A methionine in a surface loop, with a histidine beside it, marked the site on a Sordariomycetes extracellular serine-rich protein where a 63-residue helical minibinder was modelled. All structures and binding changes described here were computed, not measured in a laboratory.

Target sequence: MRFNSIIVYLSAAGAALAAAIEERQAPPVPAPPGAAPPTPKVIPVVVGSPTREKSLLFYPEIVRANPGDIVQFQFWPNNHTVTQAANPQAPCQPLQDQVPTAVHSGFIPGVTDGSPVGTFNMQVENTEPMLLYCAQGMHCQLGMVMIINPKADADVQTYRQAAMGSQSNVPAKNVAGGSQGRIPSNLAVPPVM

Starting binder: QKGLIKMLTKMSDKGFQKNIDSITEKDDLKKLLEIVEENVNKVDPKYRPKFKRFIEMIKEKIQ

Backbone model:
């Protein structure tokens, strides 16, 4: 199944479709043997905000996703990345130094003037935890982190505390692990104010 | 903020300069300045001169 083609088509429309899907679904139940695989979800994550108080946030900071799901990061003010760290003992350091295909969105600016919203679309490949941070400036040391598929919800706070103790915030070198895009601003999830 | 303040006490002046040089947004510098100013008199007194130097370094960057 080629989920990348679906991502390309859903960049503009994906947020509206994802919202409809989210309202109807209870916690996932494993599919019976022999059933058709579930339709992939597009899961929006808001990155940043126009307010100073909320500008260094991923929202939600915990995502639980299945293989095949698309996590669509939607970028708000002012400038952010989605960058994968290797483990909680090496926060604010890019996994890409060791694994060239590890997730890094590049630096994506956000505005609130009605221009299209920048996105980064990442396909979930397995249920292992993905530790993510923003590599802009000191955003990581200021607590801008999230986890996809944490073992426990409390892991995000443990990861944040480790990030806040980091001596540096290091970006990855190359865009990898997903694709940049844009969506109309009226289809994006509003940032936390 | 305990983690951030503890990290700052361990950071060299050169390391701190490198961190703030990576900050391109004035609002981020102002946020960091507020944090350091709020804590300069709360840290162990041996770190107070370091925090005072960090405050000046941020202010110079904002200019």
């Amino acid at each position: 199944m080629r989920f990348n083609s679906i991502i390309v088509y859903l960049s503009a429309a994906g947020a509206a479709l994802a919202a409809a899907i989210e309202e109807r679904q209870a916690p996932p139940v494993p599919a019976p043997p022999g059933a058709a695989p579930p339709t992939p979800k597009v899961i929006p994550v808001v990155v940043g905000s126009p307010t100073r108080e909320k500008s260094l946030l991923f929202y939600p900071e915990i995502v639980r996703a299945n293989p095949g799901d698309i996590v669509q990061f939607q970028f708000w003010p002012n400038n952010h990345t989605v960058t994968q760290a290797a483990n909680p003992q090496a926060p604010c350091q890019p996994l890409q130094d060791q694994v060239p295909t590890a997730v890094h969105s590049g630096f994506i600016p956000g505005v609130t003037d009605g221009s299209p919203v920048g996105t980064f679309n990442m396909q979930v490949e397995n249920t292992e935890p993905m530790l993510l941070y923003c590599a802009q400036g000191m955003h990581c040391q200021l607590g801008m982190v999230m986890i996809i598929n944490p073992k426990a919800d409390a892991d995000v706070q443990t990861y944040r505390q480790a990030a806040m103790g980091s001596q540096s915030n290091v970006p990855a070198k190359n865009v990898a692990g997903g694709s940049q895009g844009r969506i109309p601003s009226n289809l994006a999830v509003p940032p936390v104010m | 903020q305990k983690g951030l303040i503890k990290m700052l006490t361990k950071m060299s002046d050169k390391g701190f300069q490198k961190n703030i040089d990576s900050i391109t947004e004035k609002d981020d510098l102002k946020k960091l300045l507020e944090i350091v100013e709020e804590n300069v008199n709360k840290v162990d007194p041996k770190y107070r001169p370091k925090f005072k130097r960090f405050i000046e370094m941020i202010k110079e960057k904002i200019q």

That methionine, target Met138, lay against binder Asn19, Ile23 and Leu32. The binder's first helix ran along target residues 164 to 167, and its third faced target Arg52, Leu56 and His139. Each step made one mutation in the template, the best design up to that point.

In step 1, mutating binder asparagine 19 to histidine was predicted to impair binding severely. From the second helix, the asparagine had rested on target Met138 and hydrogen-bonded to Gln141 and the backbone of Gln167. The variant could not be placed reliably, but the larger ring probably could not reproduce this polar bridge in the space available.

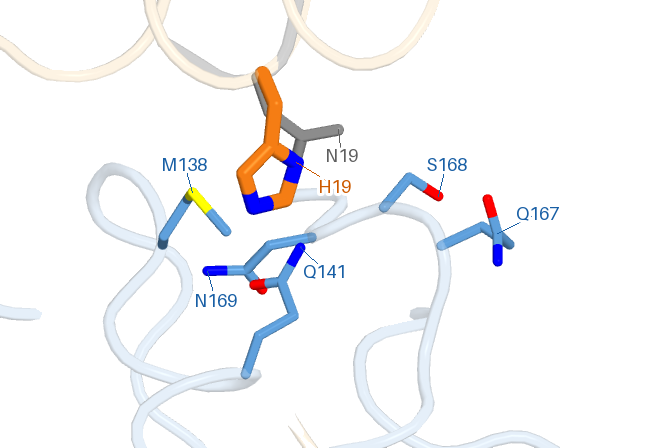
Binder asparagine 19 (gray) to histidine (orange), with target Met138, Gln141 and Gln167 in blue. Dashes in these pictures mark polar contacts in a single prediction; the text goes by what most predictions agree on, which may be fewer bonds.

Step 2 changed binder glutamate 25 to arginine, and computed binding went down. The glutamate, in the loop before the third helix, had touched target Asn78. No dependable pose emerged for the variant, so either the reversed charge or the added length could have been responsible.

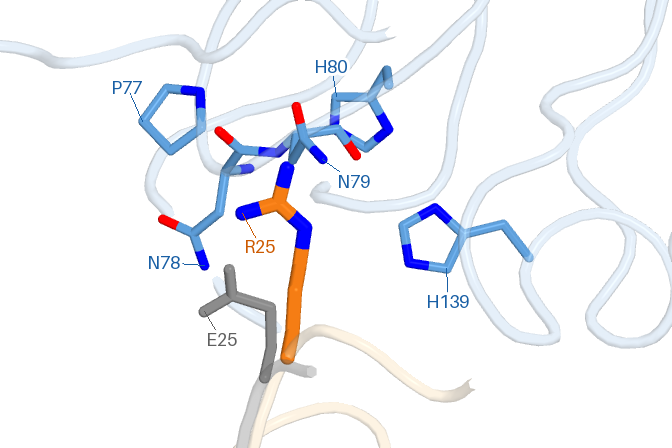
Binder glutamate 25 to arginine, near target Asn78, Asn79 and His139.

Step 3, binder aspartate 27 to tyrosine, left predicted binding about the same. This third-helix aspartate had only grazed target Arg52, and the tyrosine only grazed Arg52 and Leu142. The pose shifted: binder Met7, Met11 and Ser22 gained contacts with target Met138, while other contacts lapsed, including the hydrogen bond from binder Asn19 to target Gln141. Gains and losses apparently cancelled, and the template kept its aspartate.

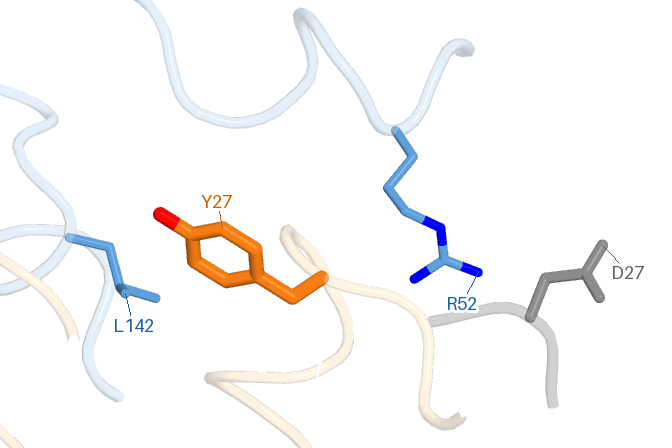
Binder aspartate 27 to tyrosine, with target Arg52 and Leu142.

In step 4, binder asparagine 19 to alanine was predicted to diminish binding. The pose was uncertain, but a methyl group cannot replace the amide's hydrogen bonds to target Gln141 and Gln167. Alanine cost less than histidine had, suggesting that an ill-fitting group here was more disruptive than a missing one.

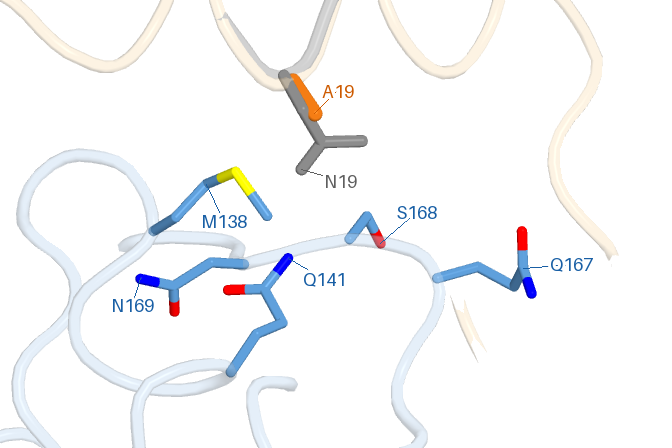
Binder asparagine 19 to alanine, with target Met138, Gln141 and Gln167.

Step 5 took binder serine 22 to tyrosine, and computed binding fell. The serine, in the second helix, had made only glancing contact with target Gln136 and Gly137, so lost contacts did not explain the result. The variant had no trustworthy pose; perhaps there was too little room for a ring beside the target loop.

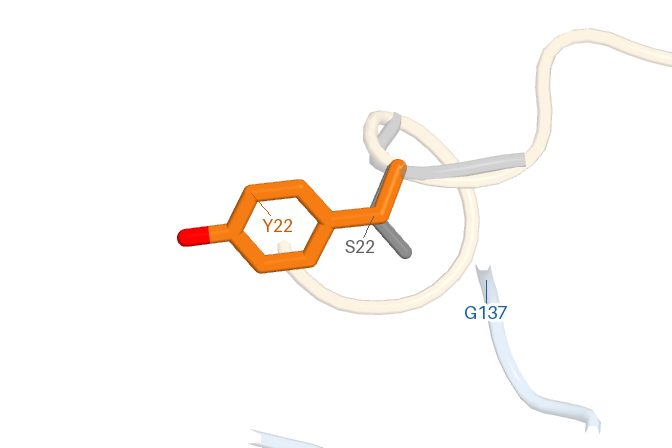
Binder serine 22 to tyrosine, beside target Gly137.

Mutating binder leucine 32 to alanine in step 6 was predicted to impair binding. The leucine had reached from the third helix to target Met138, pairing two hydrophobic side chains. Although the new arrangement was unresolved, alanine was probably too short to cover the methionine.

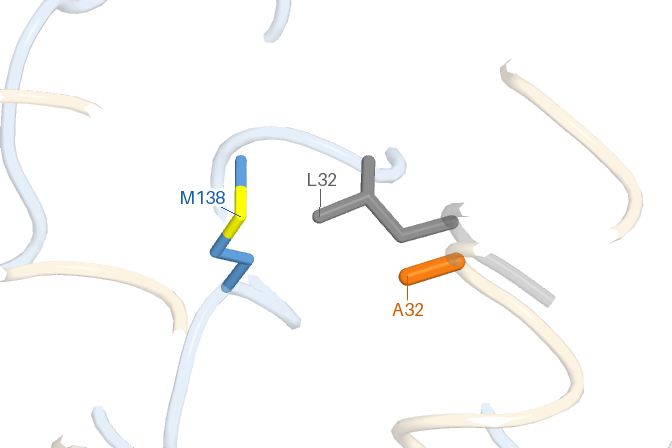
Binder leucine 32 to alanine, with target Met138.

With binder methionine 7 to tyrosine, in step 7, computed binding dropped steeply. This first-helix methionine had fitted against target Gln141, Gly165 and Gln167. A flexible, unbranched chain can follow such a surface, whereas a rigid ring plausibly could not, though the variant gave no firm pose to check.

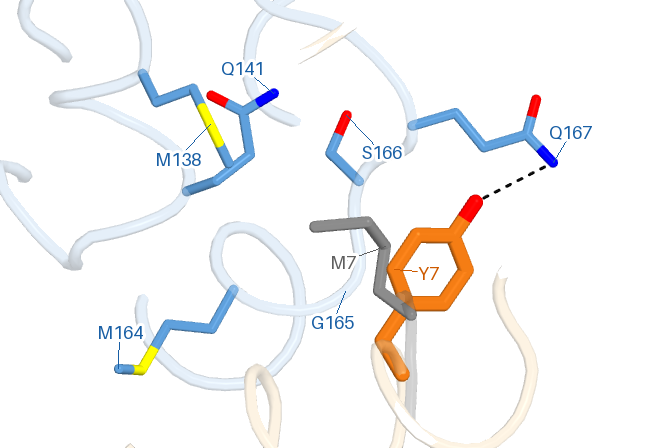
Binder methionine 7 to tyrosine, among target Met138, Gln141, Gly165 and Gln167.

Step 8, binder aspartate 28 to methionine, was predicted to diminish binding greatly. The aspartate, in the third helix, had both leaned on target His139 and hydrogen-bonded to it. The variant's position was unclear, but methionine offers no comparable hydrogen-bond acceptor, and losing that pairing was the likely cause.

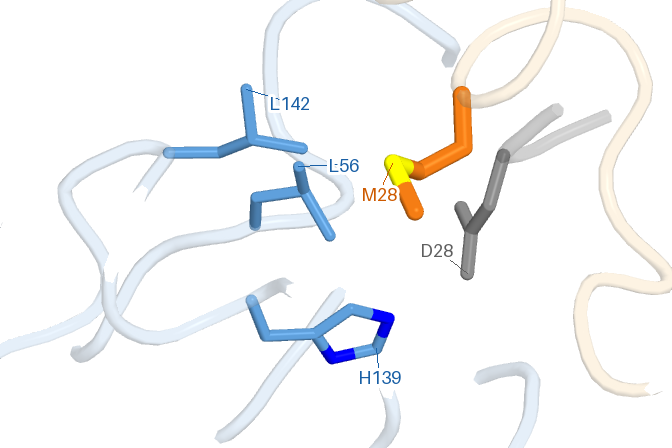
Binder aspartate 28 to methionine, with target Leu56, His139 and Leu142.

Step 9 converted binder glutamate 25 to asparagine, and computed binding declined. Whether the contact with target Asn78 survived could not be judged from the uncertain model. A longer positive residue and a shorter neutral one had now both fallen short, hinting that glutamate's charge or particular reach mattered.

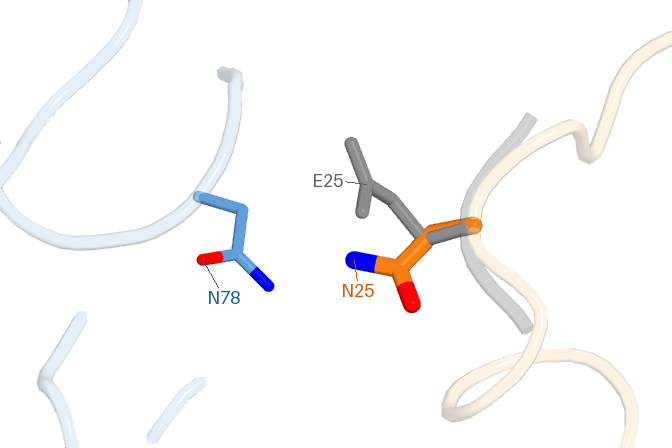
Binder glutamate 25 to asparagine, beside target Asn78.

In step 10, binder aspartate 28 to histidine was predicted to impair binding severely, and the variant found no reliable placement. Histidine can form hydrogen bonds, so polarity alone seemed insufficient. Together with step 8, this suggested that target His139 favored a short, negatively charged partner. The starting design remained the template.

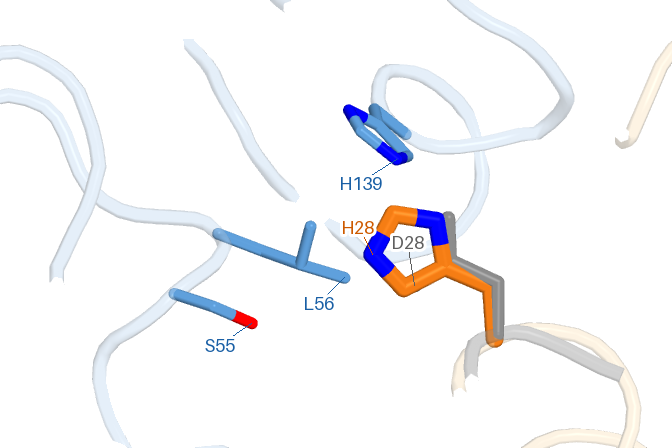
Binder aspartate 28 to histidine, with target Ser55, Leu56 and His139.

Step 11, binder lysine 30 to glutamate, was predicted to boost binding greatly. The lysine, in the third helix, had made no lasting contact with the target, whereas the glutamate formed a hydrogen bond, involving backbone, with target Arg52. Replacing a positive charge with a negative one near an arginine probably also turned repulsion into attraction. This variant became the template.

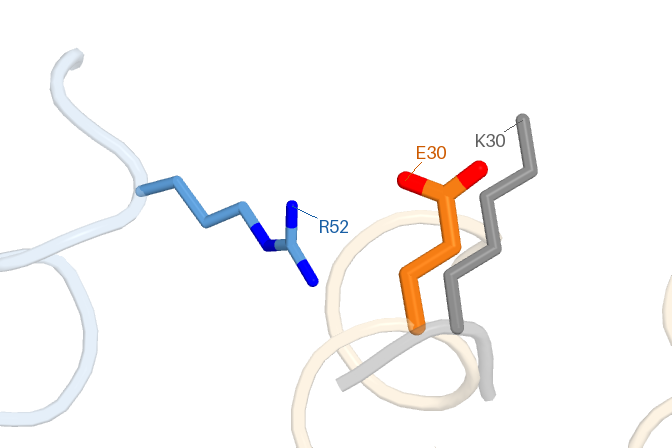
Binder lysine 30 to glutamate, with target Arg52.

Step 12 changed binder glycine 3 to glutamate, and computed binding went up. The glycine had scarcely reached target Met164 and Gly165. The glutamate lay against target Gln161 and Met164, and binder Met7 regained a contact with target Gln141. A side chain supplied more contact surface and may also have steadied the first helix, since glycine is a poor helix former. Glu3 joined Glu30 in the template.

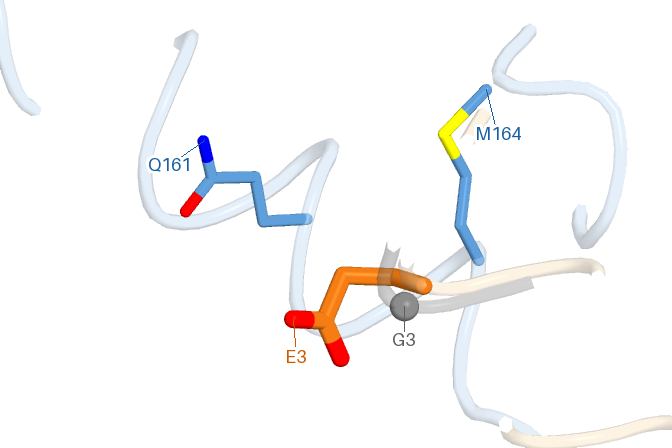
Binder glycine 3 to glutamate, with target Gln161 and Met164.

In step 13, binder leucine 4 to tyrosine was predicted to diminish binding sharply. In the template, this first-helix leucine had rested on target Gln141. The tyrosine spread across target Met138, Gln141 and Leu142, and its backbone hydrogen-bonded to that of Met164. Elsewhere, binder Asp28 and Ile35 gained contacts, but binder Met7 and Asn19 lost theirs with target Gln141, and binder Thr24 lost its hydrogen bond to target Gln136. Accommodating the tyrosine apparently cost the wider interface more than it added locally, and the mutation was not kept.

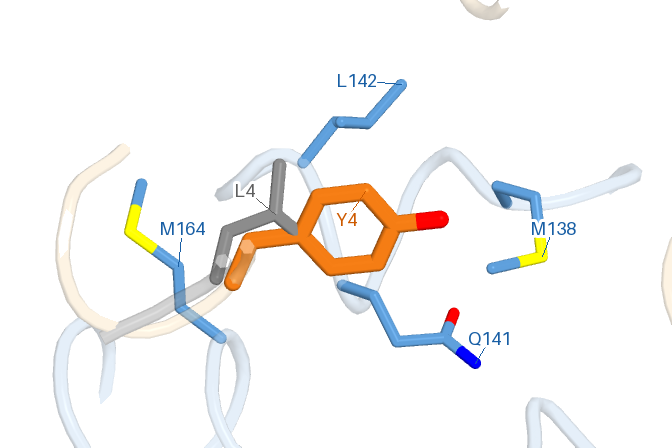
Binder leucine 4 to tyrosine, with target Met138, Gln141, Leu142 and Met164.

With binder lysine 31 to glutamine, in step 14, computed binding went down. Both residues lay against target Arg52 and Leu56 from the third helix, but only lysine hydrogen-bonded to the Arg52 backbone. Among other shifts, binder Asp27 gained a salt bridge to that arginine, while binder Met7 lost touch with target Ser166 and Gln167. Lysine's long reach to the backbone seemed to matter, and it stayed in the template.

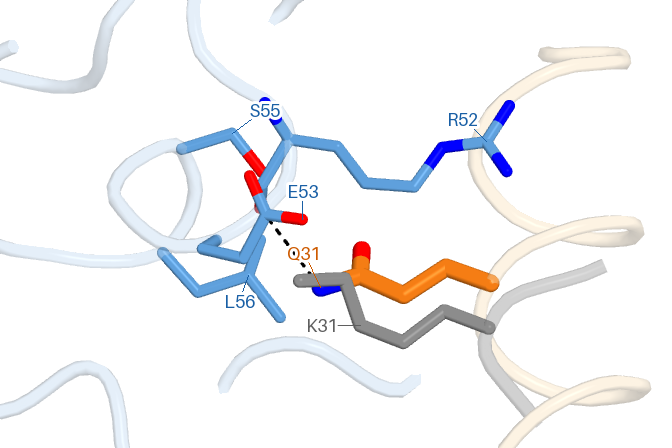
Binder lysine 31 to glutamine, with target Arg52, Ser55 and Leu56.

Step 15, binder methionine 7 to glutamine, was predicted to impair binding greatly. The methionine had covered target Gln141, Gly165, Ser166 and Gln167. Glutamine added a hydrogen bond to the Gly165 backbone but gave up Gln141 and Ser166, and binder Leu4 traded its Gln141 contact for a backbone hydrogen bond with target Met164. Burying an amide means stripping away its water, a cost the new bonds probably did not repay. Taken with step 7, this suggested a need for a side chain both flexible and nonpolar, and Met7 was retained.

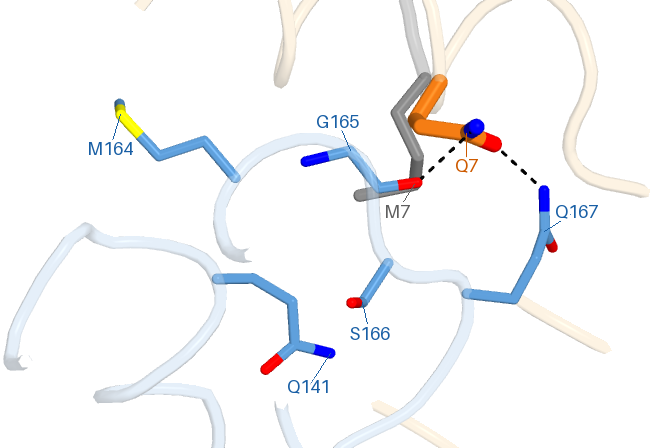
Binder methionine 7 to glutamine, with target Gln141, Gly165, Ser166 and Gln167.

In step 16, binder leucine 4 to phenylalanine was predicted to improve binding. Where leucine had met only target Gln141, the ring also covered the hydrophobic Met138 and Leu142. Binder Glu30 gained a salt bridge to target Arg52, binder Asp27 a hydrogen bond to target Asn78, and binder Glu25 a contact with target Asn79. Binder Ile23 and Lys31 lost their packing against target Met138 and Arg52, respectively. Tyrosine had reached the same patch and differs only by a hydroxyl, so its penalty probably came from that group's polarity or bulk. Phe4 was carried into the template.

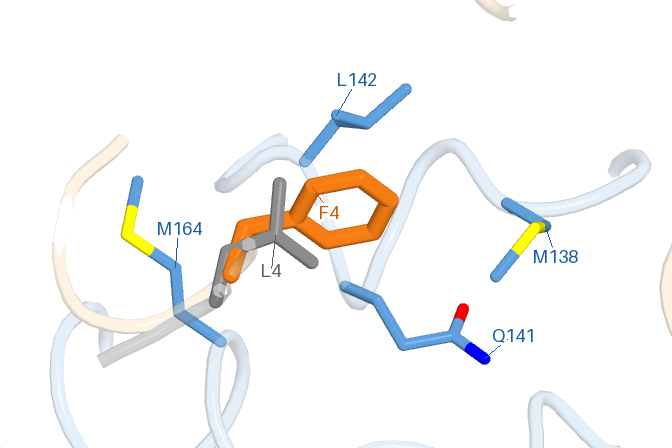
Binder leucine 4 to phenylalanine, with target Met138, Gln141, Leu142 and Met164.

The best design in the series combined glycine 3 to glutamate, leucine 4 to phenylalanine and lysine 30 to glutamate, and its predicted binding was far better than that of the start.

Final binder: QKEFIKMLTKMSDKGFQKNIDSITEKDDLEKLLEIVEENVNKVDPKYRPKFKRFIEMIKEKIQ

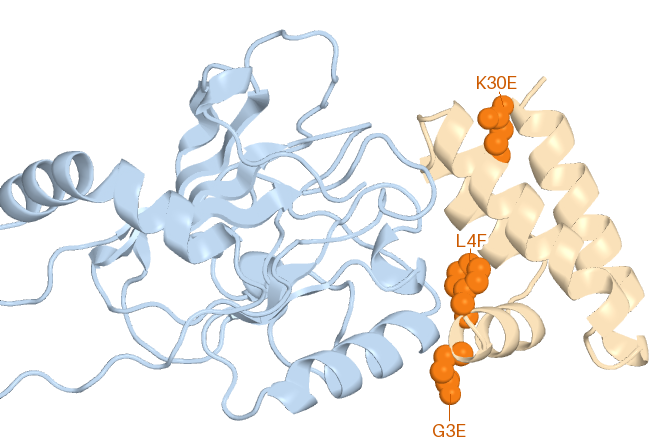
The final complex, with the target pale blue, the binder pale orange and the side chains that differ from the start as orange spheres.

For this target, the predictions favored hydrophobic cover around Met138 and its neighbors, supplied by phenylalanine at binder position 4 and leucine at 32, with a flexible methionine at 7 lying along target Gln141 and residues 165 to 167. They also favored short, well-matched polar groups: binder Asn19 bridging target Gln141 and Gln167, and binder Asp28 pairing with target His139. Near target Arg52, the preferred binder residues were glutamate at 30 for a salt bridge and lysine at 31 to reach the backbone. Glutamates at binder positions 3 and 25 suited the surfaces at target Met164 and Asn78.

The predictions disfavored tyrosine at binder positions 4, 7 and 22, a polar amide at 7, truncation at 19 or 32, a bulkier ring at 19, and loss of the acid at 25 or 28. Added contacts were most often favored when the existing hydrogen bonds and the packing of Met7 survived alongside them.